# Designing a minibinder for a staphylococcal recombinase

How can one small protein satisfy both a greasy helix and a patch of charged side chains? This site, on a Staphylococcus recombinase family protein, offers leucines and methionines near arginines and lysines. Burying nonpolar surface is generally favorable, but polar groups that lose their water need new partners.

Target sequence: MAKIGYARVSTKEQNLSSQIEYLKSQGVQESLIFTDKGVSGTISPYERNGFKKLLQKARGGDVLVVYKLDRISRKYDDVQKVIRGLQDEGLSFEIGGLPNINTGNELMDKAMTDMLLSLLGY

Starting binder, 94 residues: DEEDDEEEFDFKGNPEGLEAFTLLAKLFKKLWKLAIKKNGDPEELEKAVKKFLKKIKGMDLSDDLREILEDHVYKLFDIVVEILKEKKEEEEEE

Modelled complex:
Amino acid sequence: MAKIGYARVSTKEQNLSSQIEYLKSQGVQESLIFTDKGVSGTISPYERNGFKKLLQKARGGDVLVVYKLDRISRKYDDVQKVIRGLQDEGLSFEIGGLPNINTGNELMDKAMTDMLLSLLGY
Amino acid sequence: DEEDDEEEFDFKGNPEGLEAFTLLAKLFKKLWKLAIKKNGDPEELEKAVKKFLKKIKGMDLSDDLREILEDHVYKLFDIVVEILKEKKEEEEEE
Repeated sequence: MAKIGYARVSTKEQNLSSQIEYLKSQGVQESLIFTDKGVSGTISPYERNGFKKLLQKARGGDVLVVYKLDRISRKYDDVQKVIRGLQDEGLSFEIGGLPNINTGNELMDKAMTDMLLSLLGY
Repeated sequence: DEEDDEEEFDFKGNPEGLEAFTLLAKLFKKLWKLAIKKNGDPEELEKAVKKFLKKIKGMDLSDDLREILEDHVYKLFDIVVEILKEKKEEEEEE
């Protein structure tokens, strides 16, 4: 099990430093931090170079760590696709500002993910 | 980085959803601790569920949101009960 981190800023003038510091503080090794600089949160995560590298590195049992949910996407449909897709590959999530929903039990963790997505979409 | 606003959601723009998720996550963790650490005492599990349902009944929630919460509470309870049944069956198969 490893923690993998993702950080994204929307413009090239913006700085990733605070997100990278957050990810390190959460136990993510720097070599496992993937970034996208100058990429809008409305662009599909699957089309982002940094996120694609993260997907190539991720393994079942890993934990994706992000500073906030909108680092993944600002579009609900994209967040849903990413979260469900990675969970189906055996990953769990630590999302800043949200309670930790990981138990290590697959049925319970999927139920918590369903709750999160239901309440986000509300 | 302030956010691009073309088509978006944000928990900040849905505070009822965030509050509801936070409360439900607390119940979830309590049920999980009871299932794992206290040998799954059914009376304690039911007590935790009833306490949560009483709490959300006293909150100023929309009827739709309350129904979503209640549905998930019962789903979580059923999953915990199923896990406890699997655990007991494994013990008896030795």

All structures here are computed, and the binding outcomes come from those models rather than from measurements. The starting binder lays helices 1 and 3 against the target's C-terminal region, while its acidic N-terminal loop reaches toward the basic patch. Edits always refer to the binder, and each mutant is made from, and compared with, the best design so far.

## I68L

Under I68L, the interface is predicted to become stronger. In helix 3, the isoleucine rests against target Y122, whereas leucine reaches target L119 as well. Moving the branch one carbon outward probably improves the fit. Binder N14 also gains a hydrogen bond to the backbone of target L120. The edit is carried forward.

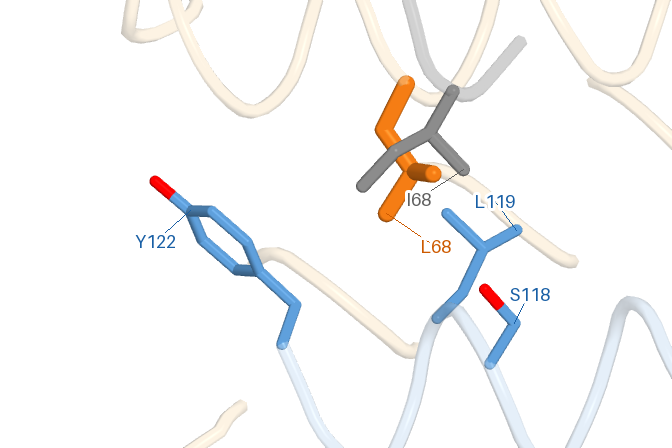
I68L near target S118, L119 and Y122, with the old side chain gray, the new one orange and target residues blue. Dashes in these pictures mark polar contacts in a single prediction; the description keeps to bonds found in a majority of the models.

## D1A, E2H and K29F

Predicted engagement wanes with D1A, E2H and K29F. The first two loop positions contribute little contact before or after. In helix 1, K29 hydrogen-bonds to the backbone of target N100, which phenylalanine's side chain cannot do. The binder repositions and its N14 loses backbone hydrogen bonds to the target. Either loss could matter, and the edits are dropped.

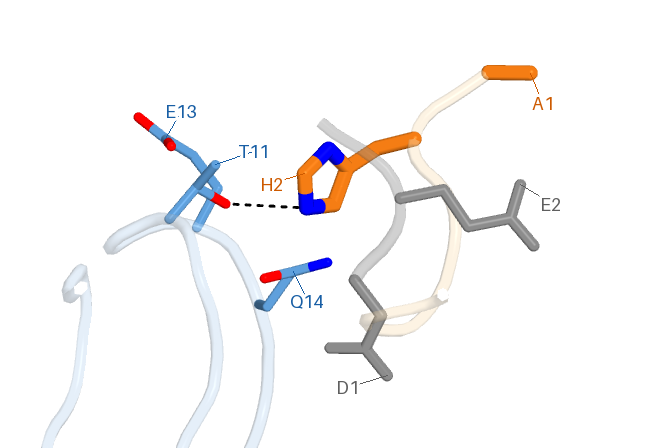
D1A and E2H near target T11, E13 and Q14, with the old binder overlaid on the new pose.

## D10V, F11I and I79V

With D10V, F11I and I79V, the binder is expected to underperform the best design so far. Valine removes the loop's salt bridge from D10 to target R74, a plausible cost. Isoleucine at 11 keeps target V79 and L120 but trades Y76 for L69. In helix 3, the smaller residue 79 still meets target L107 and M108. None is kept.

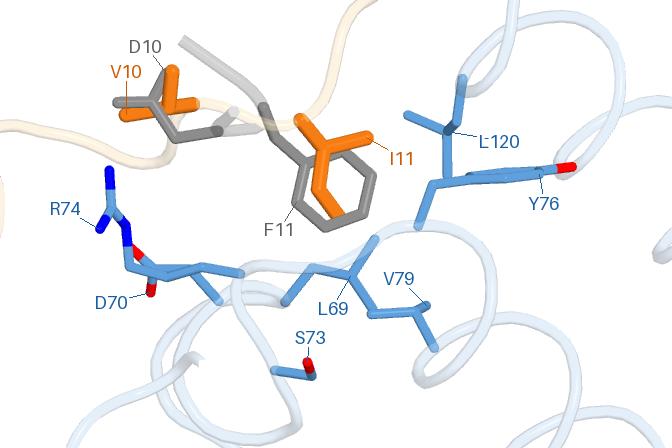
F11I and D10V beside target L69, D70, S73, R74, Y76, V79 and L120.

## D1S, L18A and A25R

Under D1S, L18A and A25R, the modelled interface becomes much weaker. Position 1 loses only glancing contacts. In helix 1, alanine gives up L18's contacts with target L98 and L120, while a bulky, charged arginine replaces alanine against target P99. The binder settles differently, perhaps through both lost packing and crowding. The set is discarded.

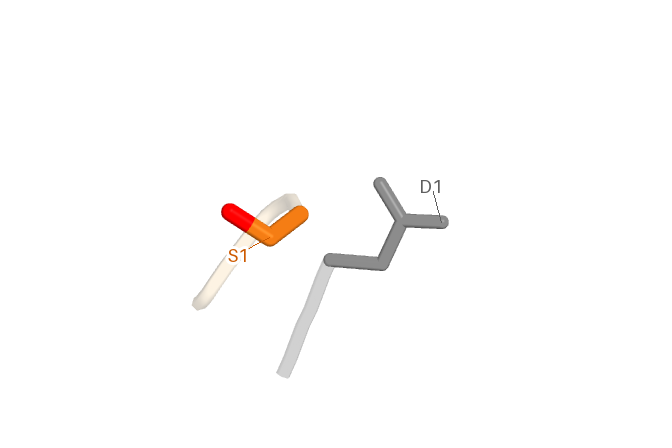
D1S, with the old binder overlaid on the new pose and no target residue near enough to draw.

## W32Y, M59E and S62P

Predicted engagement stays about the same with W32Y, M59E and S62P. Tyrosine in helix 1 retains target T103 but loses tryptophan's contacts with N105 and M108. Loop position 59 stays off the interface. Proline removes S62's hydrogen bond to target Y122, but binder D64 forms one, possibly compensating. The best design so far is unchanged.

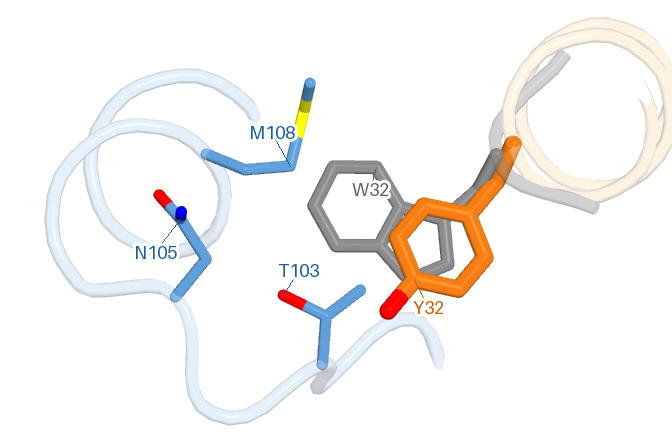
W32Y beside target T103, N105 and M108.

## E6N and L69G

With E6N and L69G, the binder is predicted to fall behind. Neither original residue holds a consistent contact, and the replacements only graze target R74 and L119, respectively. Glycine may destabilize helix 3, an indirect effect that could account for binder F21 and F28 losing some packing. Both edits are dropped.

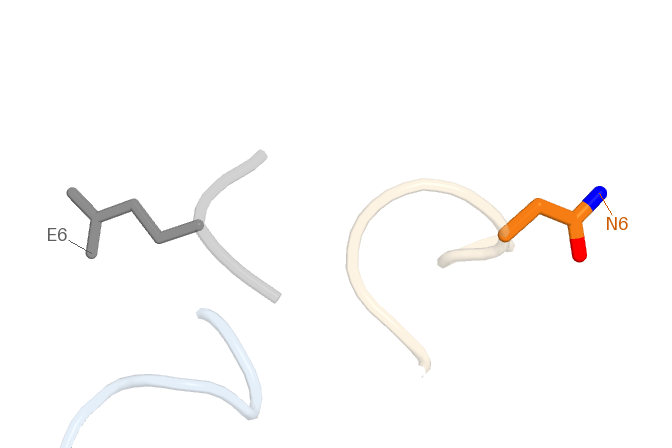
E6N, with the old binder overlaid on the new pose and no target residue near enough to draw.

## G13R, F28N and L68R

Under G13R, F28N and L68R, the interface is predicted to strengthen. Loop position 13 makes no lasting contact either way. In helix 1, asparagine keeps only target M112, giving up I101, T103 and M108. Arginine at 68 loses target L119 but stays against Y122 and hydrogen-bonds to S118. The binder reseats, and its E6 forms a salt bridge with target R71. These polar gains may offset the lost packing, though no edit can be credited alone. All three are carried forward.

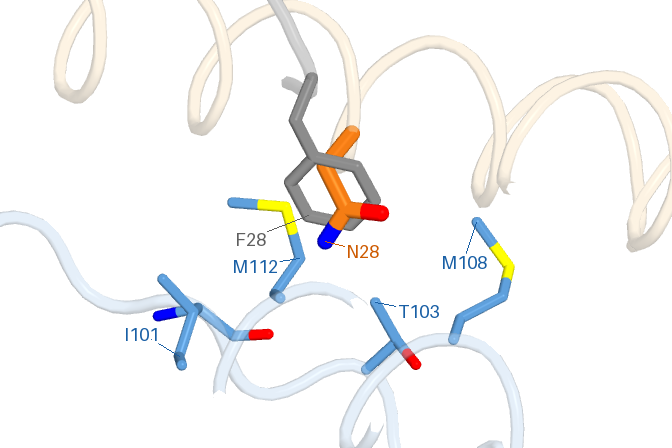
F28N beside target I101, T103, M108 and M112.

## R68Y

Predicted engagement weakens with R68Y. Tyrosine lies against target M115, abandoning the S118 hydrogen bond and the Y122 contact, and binder E6 loses its salt bridge. This single edit suggests that arginine's flexible stem and polar tip suit the spot better than a rigid ring. R68 stays.

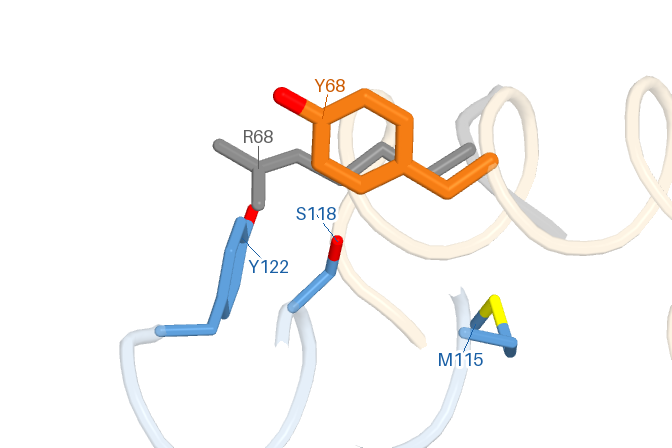
R68Y beside target M115, S118 and Y122.

## D64K

With D64K, the binder is expected to underperform. Both side chains at this helix 3 position touch target Y122, so local contacts do not explain the result. The charge reversal may act indirectly, since binder E6 again loses its salt bridge to target R71. D64 is retained.

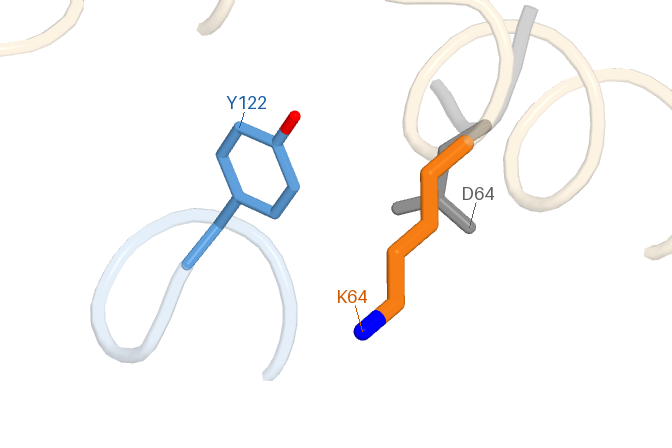
D64K beside target Y122.

## L24Q

Under L24Q, the predicted interface becomes far weaker. In helix 1, leucine nestles against target M112 and M115, while glutamine keeps only M115. The binder moves, and its F11 loses target L116 and L119. Placing an amide against methionines probably costs hydration without supplying a good hydrogen-bond partner. L24 stays.

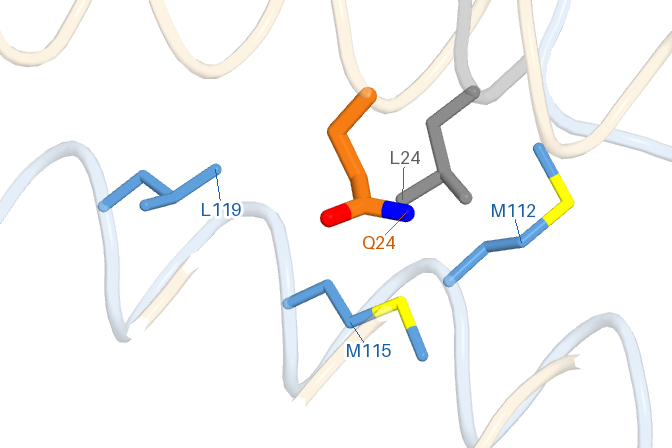
L24Q beside target M112, M115 and L119.

## E3L and A20M

Predicted engagement intensifies with E3L and A20M. Loop position 3 exchanges a hydrogen bond to target S10 for packing against S18, Q19 and Y67. In helix 1, methionine brushes target L119, where alanine had no regular contact. In the altered pose, binder E7 takes over the salt bridge to target R71, and E8 and D10 make backbone hydrogen bonds with target R74. Better loop anchoring may explain the gain. Both edits are carried forward.

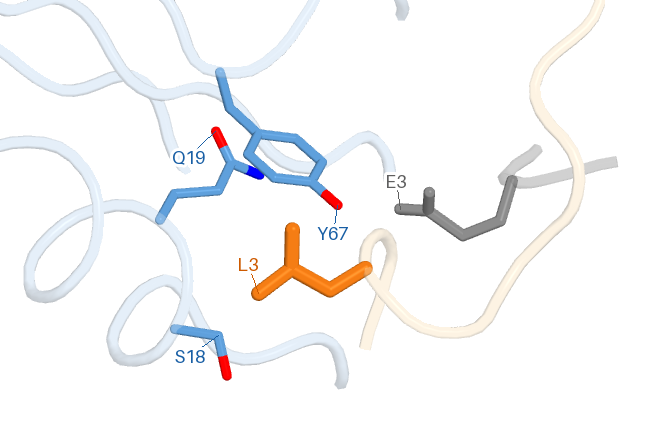
E3L beside target S18, Q19 and Y67, with the old binder overlaid on the new pose.

## F9Y, F21L and W32F

With F9Y, F21L and W32F, the binder is predicted to do worse. Tyrosine at loop position 9 trades target L120 for Y76, and phenylalanine at 32 keeps tryptophan's partners. Leucine at 21 in helix 1 loses target I101, M112 and M115, plausibly because it underfills that broad nonpolar surface. The binder also moves, breaking its E7 salt bridge. None is kept.

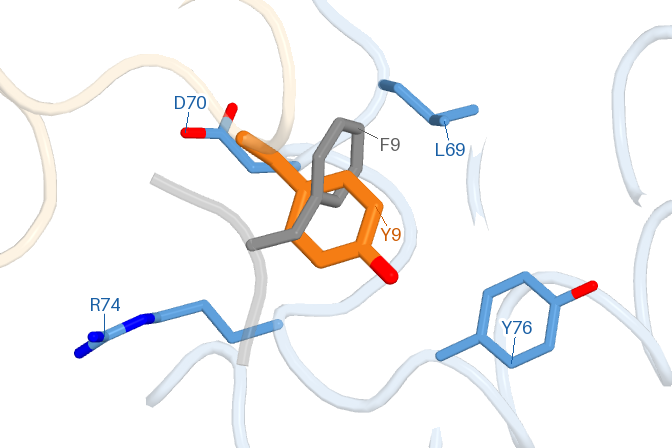
F9Y beside target L69, D70, R74 and Y76, with the old binder overlaid on the new pose.

## E2L, L3I and F11W

Under E2L, L3I and F11W, the modelled interface weakens sharply. Position 2 remains uninvolved, and isoleucine at 3 loses leucine's packing, merely skimming target Q14. Tryptophan forfeits F11's contacts with target K75, Y76 and L120, perhaps because it is too large. The loop also loses its salt bridge to target R71 and its backbone hydrogen bonds with R74. The edits are discarded.

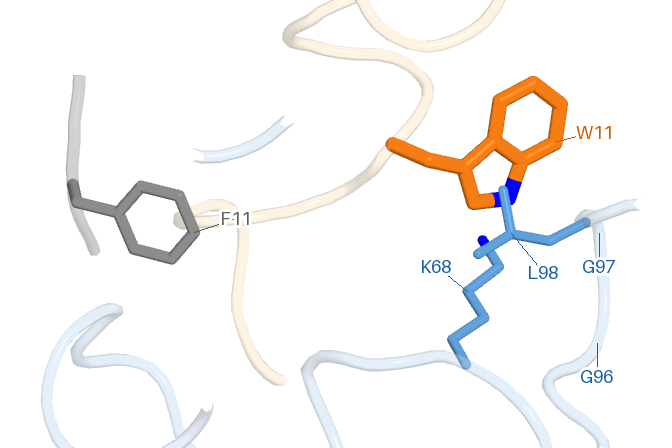
F11W with target K68, G96, G97 and L98, and the old binder overlaid on the new pose.

## W32F, L65F and R68I

Predicted engagement falls steeply with W32F, L65F and R68I. Position 32 keeps its partners, and phenylalanine at 65 in helix 3 adds target L119 to Y122. Isoleucine at 68 still touches target Y122 but cannot hydrogen-bond to the S118 backbone. Binder D10 also releases target R74. These polar losses may outweigh the added packing, and the set is dropped.

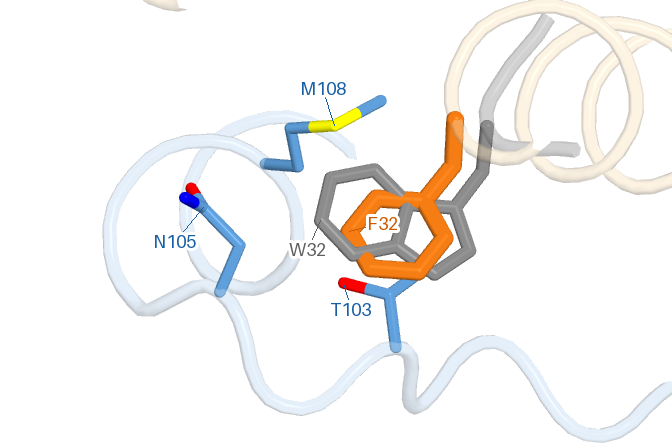
W32F beside target T103, N105 and M108.

## E7R, R13E and L69M

With E7R, R13E and L69M, the binder is expected to trail the best design so far. Position 13 stays marginal, and position 69 contacts target L119 either way. Arginine at 7 removes the salt bridge to target R71 and puts positive charge in a loop facing a basic patch, a likely penalty. Binder N14 also loses its backbone hydrogen bond to target Y122. None is kept.

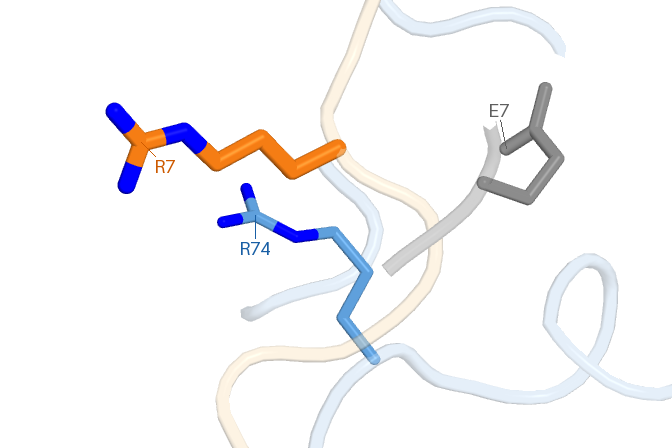
E7R with target R74, and the old binder overlaid on the new pose.

## D1Q, N28Q and I79V

Under D1Q, N28Q and I79V, the interface is predicted to become stronger. Position 1 loses a faint contact with target S18, and valine at 79 preserves those with target L107 and M108. Glutamine at 28, one carbon longer than asparagine, keeps target M112, adds M108 and hydrogen-bonds to the I101 backbone. That reach is a plausible explanation, though it is not tested alone. All three edits are kept.

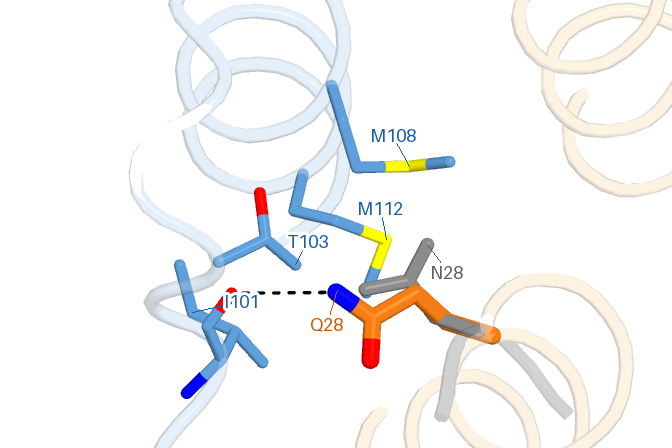
N28Q beside target I101, T103, M108 and M112.

## What the target wants from a binder

The best design overall combines D1Q, E3L, G13R, A20M, F28Q, I68R and I79V. Its interface is confidently modelled, and it is predicted to bind far better than the starting design.

Final sequence: QELDDEEEFDFKRNPEGLEMFTLLAKLQKKLWKLAIKKNGDPEELEKAVKKFLKKIKGMDLSDDLRERLEDHVYKLFDVVVEILKEKKEEEEEE

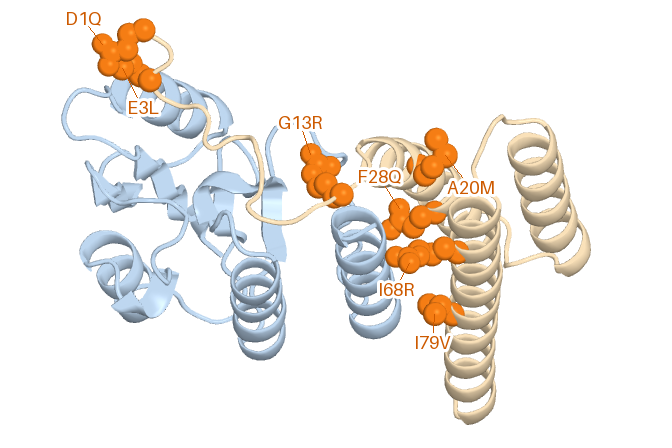
The final complex, with the target pale blue, the binder pale orange and side chains that differ from the start as orange spheres.

The predictions favor a nonpolar center: binder F21 and L24 against the target's methionine-rich helix, L18 against target L120, and a small A25 against target P99. Binder W32, L76, V79 and I83 surround target M108. Of these positions, only 24 is tested alone, and it prefers leucine to glutamine.

Around that center, the models favor polar side chains that can reach a partner: binder Q28 to the target's I101 backbone, and binder R68 and H72 to target S118. In the binder's loop, they favor phenylalanines at 9 and 11, with acids such as D4, E6 and D10 facing target R8, R71 and R74.

The predictions argue against a polar residue at binder position 24, tyrosine at 68 and lysine at 64. Less certainly, because these edits come in groups, they discourage shrinking L18 or F21, resizing F11, putting glycine in helix 3 and removing the acids at 7 or 10.